Design review of a minibinder against a Mut7-C RNAse domain-containing protein

Target, from a Candidatus Bathyarchaeota archaeon: MVRRFLLDGMLGALSRWLRILGFDTLYYVDKDDEELILEAKATGRVLVTRDVELHKRATKHGLKSFLIDSDDTMEQLNEITTKLELNLEPKNTKCPKCNGELRPIEKELVRGFVPPESYEVFNEFWKCEACGAVYWKGSHWDKIQETLNLIDSS

Starting binder, 69 residues: MSKYEYYKSLSEEERAEFILEQAEEYGTMAFDYDLFFRNAENPVKAFKEFFEDSPEFKSLYKFVLEKLQ

Co-folded model of the target and the binder:
């Protein structure tokens, strides 16, 4: 079953990592506890928070809720991926910026939207349907893989 | 003040952060670089090392800088 997440305002960096892993992840900076609970109930998402009281309230309402213990993003990612048995393979399916869907786009269509040096070197590009952001698998992709490998080996 | 003039008024550390923020408009490596900064003991050092080691990051930096002008 594909997991979908709802993160509170303390977990912005974690939300980007979950999107990089291909998970549909909503993140809100300014929703209060009641709004988050209502959203989690309406959408069936796993609520992810560091707030013990929010977690208890969500659990009391019968909602799926995951409590994060650490304030370090990599430890947070390790906690949730290990306990929920999530795949650690990075994907180009969800936009890290906005959670929109990424789709392959013809190379010729991204000319001018990508630095020329990257355009000349790479042939595979993805574009977010929602915000229009363009992505490719450059050296940053290798660093993402290295980071995830460290978590996987621990 | 134009975005380029603002950029020129910033310190070296502030310039790096500003360029990464501006790069978000292009949906590029900027989000991934932000993750590396958050994990670094010394963000300025990490930025310089990443800049020197990554031709793609250099290209992004120059591309964004040209768009500011």
């Amino acid at each position: 079953m594909v997991r979908r997440f709802l993160l509170d305002g303390m977990l912005g960096a974690l939300s980007r990592w979950l999107r990089i892993l291909g998970f549909d992840t909503l993140y809100y900076v300014d929703k209060d506890d009641e709004e988050l609970i209502l959203e989690a109930k309406a959408t069936g998402r796993v609520l992810v928070t560091r707030d013990v009281e929010l977690h208890k309230r969500a659990t009391k309402h019968g909602l799926k809720s995951f409590l994060i213990d650490s304030d370090d993003t990599m430890e947070q990612l390790n906690e949730i991926t290990t306990k929920l048995e999530l795949n650690l393979e990075p994907k180009n399916t969800k936009c890290p910026k906005c959670n929109g869907e990424l789709r392959p786009i013809e190379k010729e269509l991204v000319r001018g939207f990508v630095p020329p040096e990257s355009y000349e070197v790479f042939n595979e590009f993805w574009k977010c349907e929602a915000c229009g952001a363009v992505y490719w698998k450059g050296s940053h992709w290798d660093k993402i893989q290295e980071t995830l490998n460290l978590i996987d080996s621990s | 003040m134009s975005k380029y003039e603002y950029y020129k008024s910033l310190s070296e550390e502030e310039r790096a952060e500003f360029i990464l923020e501006q790069a978000e408009e292009y949906g590029t490596m900027a989000f991934d670089y932000d993750l590396f900064f958050r994990n670094a003991e010394n963000p300025v050092k990490a930025f310089k090392e990443f800049f020197e080691d990554s031709p793609e990051f250099k290209s992004l930096y120059k591309f964004v800088l040209e768009k500011l002008q």

The site on the target included helical residues R16, W17, I20, W141, K143 and I144, a strand running through V134, Y135 and W136, and loops bearing P96, K97, F113 to P115 and K137 to H140. Every structure, gain and loss described here was a computational estimate, with nothing measured. Each mutant was built on the current lead, initially the starting binder, and compared with it. Edits always refer to binder residues.

E56T+F63R changed the binder's fifth helix, whose contacts were unknown because the starting binder could not be placed reliably on the target. Against the current lead, the mutant likely lost on binding. It could not be placed either, leaving no structural explanation.

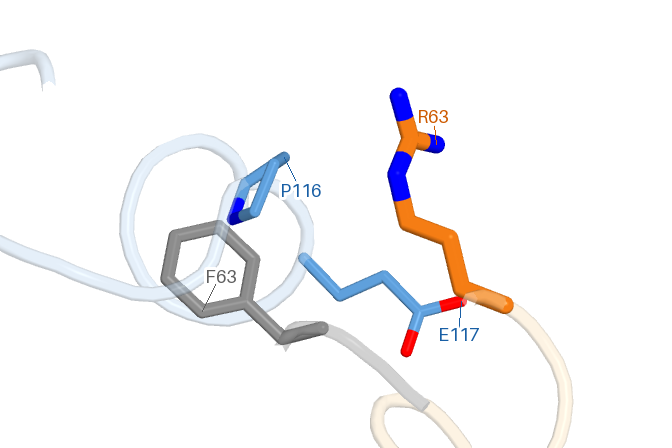
F63R near target P116 and E117, with the old side chain gray, the new one orange and target residues blue. Here and below, any dashes link polar atoms that lie close in one sampled model; a bond that most other predictions lack is treated as absent in the text.

L60F swapped a leucine in the same helix, also without known contacts, for an aromatic ring. Predicted binding was worse than the current lead's. The position on the target remained uncertain, as did the cause.

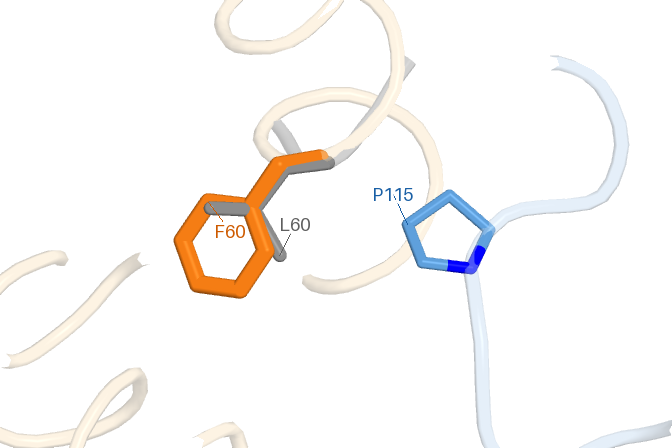
L60F near target P115.

E25I+L35E removed a charge from the second helix and added one to the third, where neither original residue had an established partner. The pair impaired modelled binding. Again no dependable pose emerged, and the starting binder was kept.

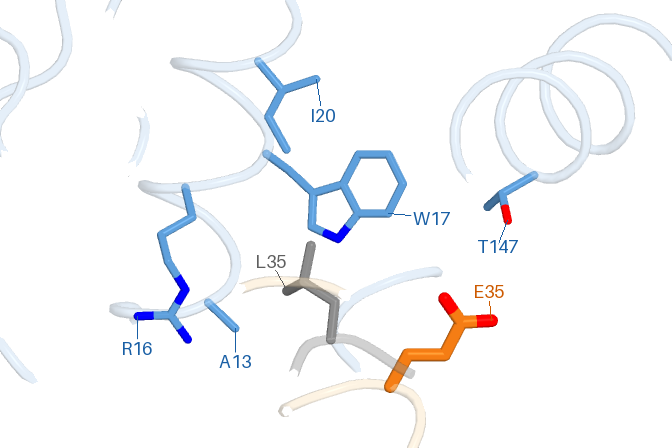
L35E near target A13, R16, W17, I20 and T147.

F31H replaced a phenylalanine of unknown contacts at the start of the third helix. The mutant likely won on binding by a wide margin, and became the current lead. The binder now had a defined pose, with H31 nestled against target I20, P96, Y135 and W141, hydrogen-bonded to target N92, and paired backbone to backbone with target W136. A ring able to pack and also make a polar contact may have helped settle this particular sequence into place.

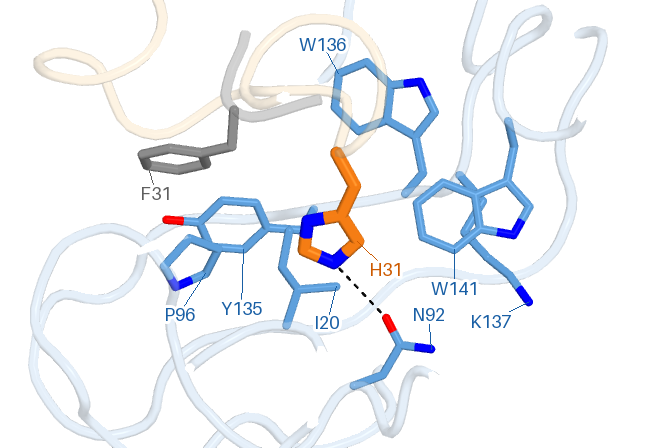
F31H among target I20, N92, P96, Y135, W136 and W141.

E49V+L60R altered E49, which formed a salt bridge with target K143, and L60, which rested on target P115. Predicted binding was far worse than the current lead's, and the pose became unreliable. Valine could not keep the charge pair, and arginine probably suited the nonpolar proline ring poorly, though either edit could have been responsible.

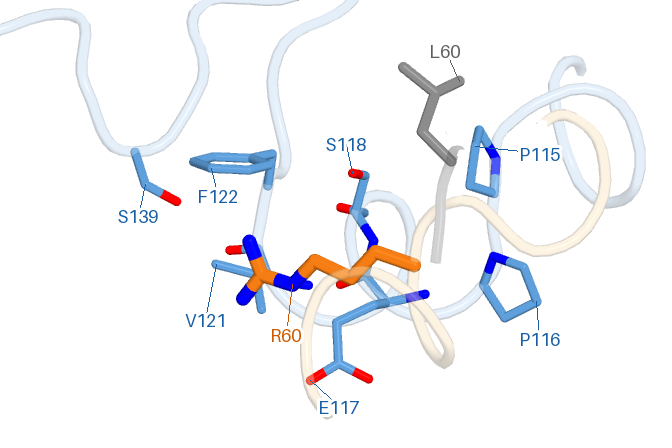
L60R near target P115, E117, S118 and F122.

T28F+D32M replaced two polar residues that hydrogen-bonded to the target's backbone, T28 at F113 and D32 along G138 to H140. The edits sharply impaired modelled binding, leaving no trustworthy pose. Neither new side chain could reproduce those bonds, and both needed more room, which may explain the loss.

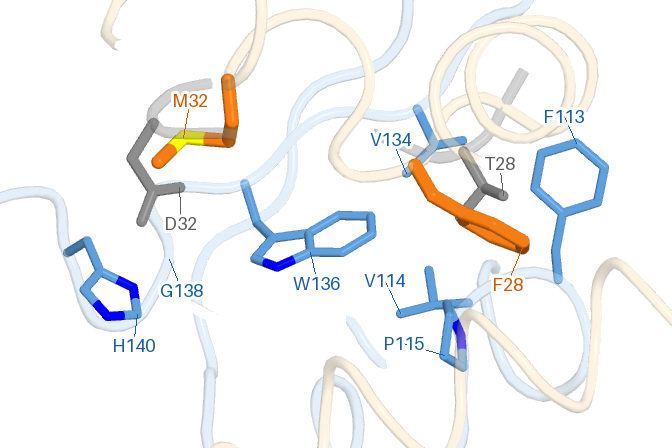
T28F and D32M near target F113, W136, G138 and H140.

T28M+A30W+P55K involved T28, with its bond to target F113, along with A30, which lay against target W136, and P55, which only grazed target E117. The mutant likely lost heavily on binding and could not be placed with confidence. Tryptophan may have crowded a space that fitted alanine, but the other edits clouded that reading.

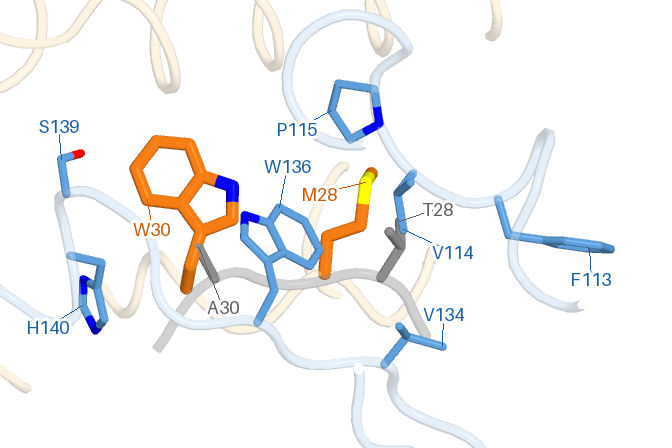
T28M and A30W near target F113, P115, W136 and H140.

In Y26W+E56L+L60Q, the original Y26 leaned on target F113, E56 touched target F122 and hydrogen-bonded to target S139, and L60 covered target P115. Expected binding fell far below the current lead's, and no clear pose remained. Removing a hydrogen-bonding group at 56 while making 60 polar plausibly mismatched both surfaces.

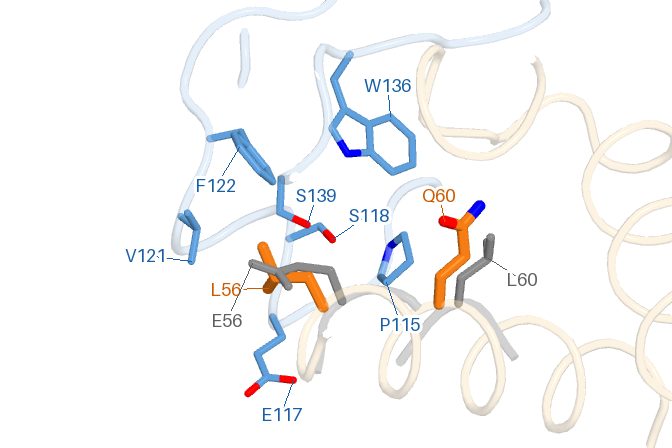
E56L and L60Q near target P115, F122 and S139.

T28V+P43I exchanged the threonine bonded to target F113 and a fourth-helix proline with no lasting target contact. The pair greatly impaired predicted binding, and the pose was lost. Valine lacked the hydroxyl, but replacing proline could also have disturbed the binder's own fold, and this mutant could not separate the two effects.

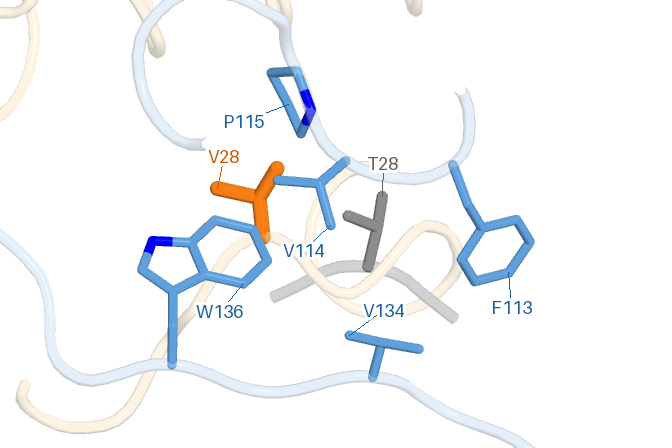
T28V near target F113, V114, P115 and W136.

R38K+A40S+E56I changed R38, which sat near the like charge of target R16, the loop residue A40, which had no consistent partner, and E56, which met target F122 and S139. The mutant likely lost on binding by a large margin, with no reliable placement. Lysine retained the potential repulsion, while isoleucine, like leucine earlier, could not hydrogen-bond to target S139.

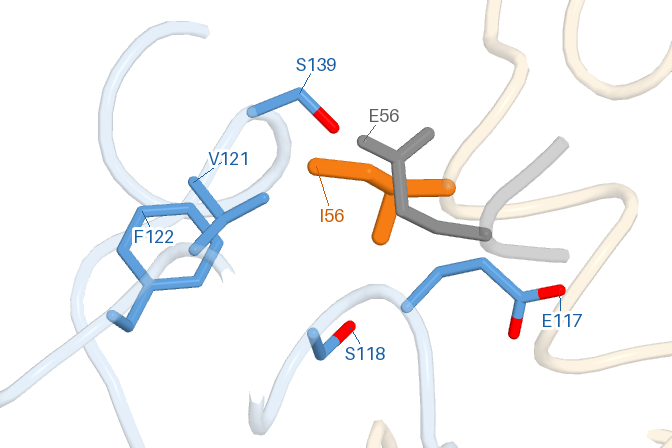
E56I near target S118, F122 and S139.

Y26R+A40S+E49D revisited Y26, on target F113, the noncontacting A40, and E49, paired with target K143. Modelled binding was much worse than the current lead's. None of the new residues held a contact, and binder M29 lost its backbone bond to target W136. Aspartate was perhaps too short to reach the lysine, and the disrupted backbone pairing suggested wider loosening.

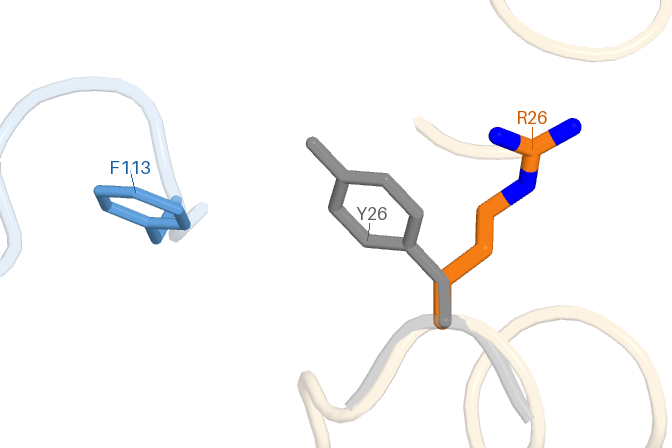
Y26R near target F113.

E24R+Y26G+A30S altered E24, which formed a salt bridge with target R16 and contacted target K97, plus Y26 and A30, which lay on target F113 and W136 respectively. Together they severely impaired predicted binding and left the pose undetermined. Placing arginine beside two positive target residues was a plausible cause, as was stripping away nonpolar surface.

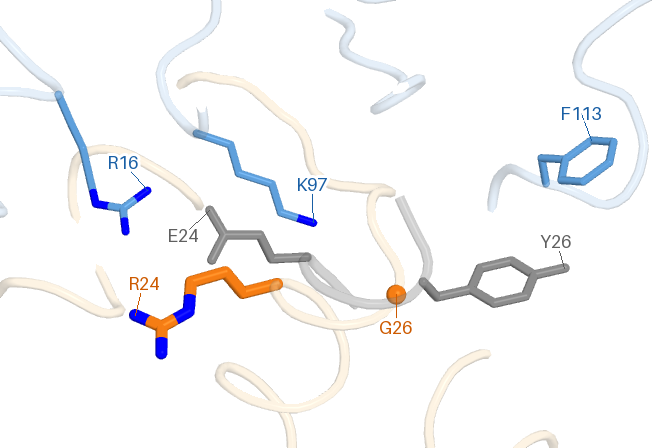
E24R and Y26G near target R16, K97 and F113.

E24D+T28V+S54D shortened the acid paired with target R16, removed the hydroxyl bonded to target F113, and changed a loop serine that just brushed target H140. The mutant likely won on binding, and all three edits were carried forward. D24 kept the salt bridge and its backbone bond to target K97, V28 packed against target V114, P115 and W136, and D54 hydrogen-bonded to target H140. Binder E25 gained a backbone bond to target K97, while binder Y26 left target F113 and binder D32 lost its bond to target G138. The new contacts presumably outweighed these losses, although no edit could be credited alone. Valine at 28 was evidently tolerable, casting suspicion back on P43I.

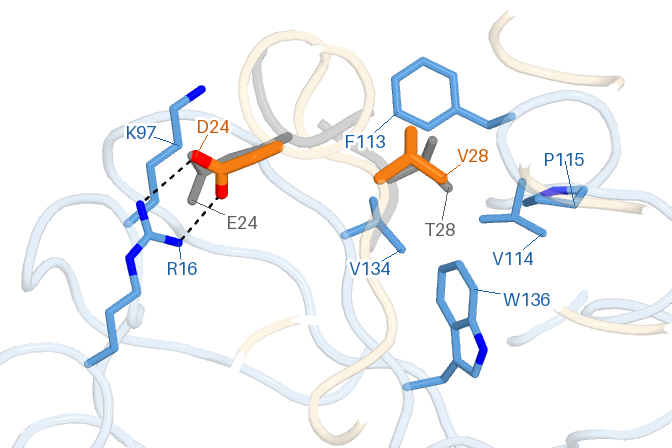
E24D and T28V near target R16, K97, V114, P115 and W136.

D32A+F36Y+L60F changed D32, which hydrogen-bonded to the target backbone from S139 to W141, and F36 and L60, which packed against target I144 and P115 respectively. Predicted binding was far worse than the current lead's, and the binder shifted. A32 scarcely reached target H140, Y36 hydrogen-bonded to target K143 and T147, and F60 stayed on target P115, while binder V28 came away from target V114 and P115. Losing the aspartate's anchoring bonds was a likely contributor.

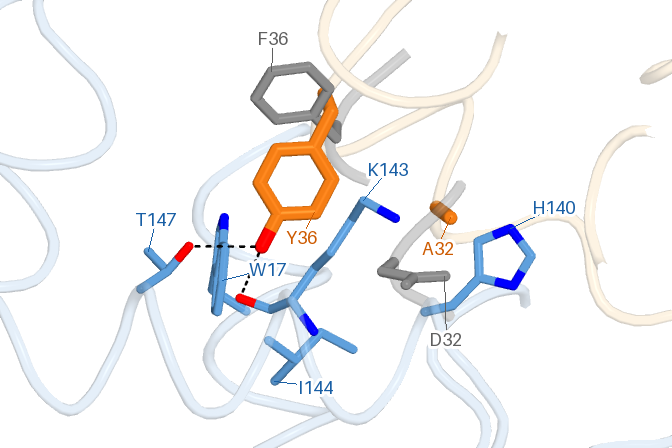
D32A and F36Y near target W17, H140, K143, I144 and T147.

D24E+R38G+L60F involved D24 and R38, both beside target R16, and L60, on target P115. The combination strongly impaired modelled binding. E24 kept the salt bridge, G38 made no contact, and F60 remained on target P115. However, binder V28 again lost target V114 and P115, and binder M29 lost its backbone bond to target V134. Since both of these L60F mutants displaced V28, the larger ring may have pushed the binder's strand aside. Glycine could also have weakened the third helix, offsetting any relief from charge repulsion.

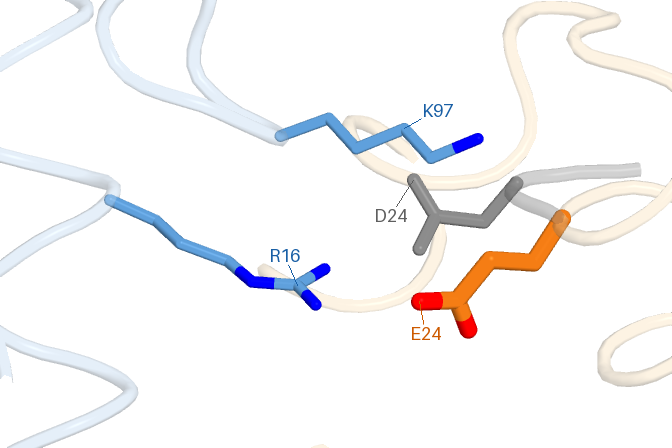
D24E near target R16 and K97.

H31F+A46V restored phenylalanine where histidine had hydrogen-bonded to target N92 within a largely nonpolar pocket, and enlarged a fourth-helix alanine with no steady target partner. The mutant likely won on binding and became the current lead. F31 gave up the side-chain hydrogen bond but packed more widely, now reaching target L102 and W126 as well. V46 made no lasting target contact. Binder D32 traded its bond to target S139 for one to G138, and binder F50 gained a backbone bond to target H140. Fuller pocket filling may have helped, as may internal packing by valine. Because histidine had been far better in the starting sequence, the preference at 31 apparently depended on the rest of the binder.

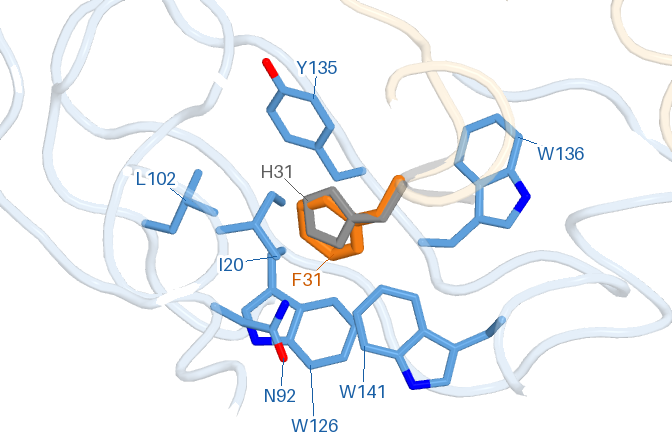
H31F among target I20, N92, L102, W126, Y135, W136 and W141.

E25D+A30V+F36Y changed E25, whose backbone bonded to target K97, A30, against target W136, and F36, against target W17, K143 and I144. Expected binding was worse than the current lead's. D25 and V30 kept their contacts, but Y36 retained only target K143, and binder F50 and D54 lost bonds to target H140 and S139 respectively. Both tyrosine mutants lost packing on target I144, suggesting that the hydroxyl fitted this patch poorly, though it was never tested alone.

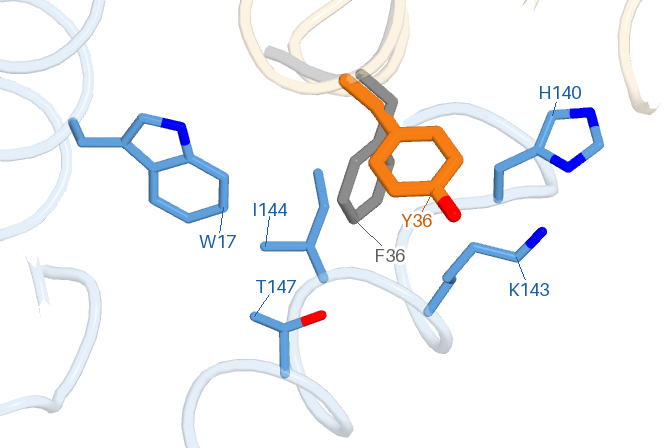
F36Y near target W17, H140, K143, I144 and T147.

The best design overall was the H31F+A46V mutant, which differed from the start by E24D+T28V+A46V+S54D. It had a confident modelled interface and far better predicted binding than the starting binder.

Final binder: MSKYEYYKSLSEEERAEFILEQADEYGVMAFDYDLFFRNAENPVKVFKEFFEDDPEFKSLYKFVLEKLQ

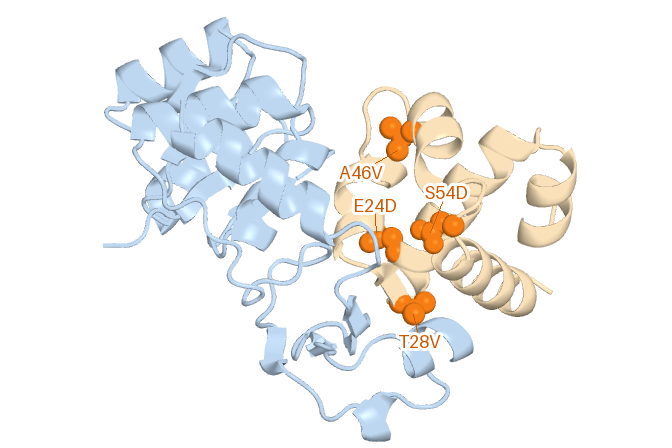
The final complex, with the target pale blue, the binder pale orange and side chains that differ from the start as orange spheres.

The predictions favored a short binder strand whose backbone, from G27 to F31, paired with target V134 and W136, with compact nonpolar side chains at binder 28 and 30. They favored a ring at binder 31 in the pocket lined by target I20, P96, Y135 and W141, with phenylalanine or histidine depending on context. Binder L35 and F36 covered the hydrophobic patch around target W17 and I144, while L60 and F63 covered the region around target P115.

Around this core, the preferred designs used acids: binder D24 and D34 against target R16, D32 against the target backbone from G138 to W141, and D54 beside target S139 and H140, with glutamate retained at 49 and 56. The predictions argued against reversing the charge at 24, removing the acid at 32 or 56, adding bulk at 28 or 30, using tyrosine at 36, and replacing L60 with an aromatic or polar residue. Nearly all of these cautions came from combined edits, so they were weaker evidence about any single position.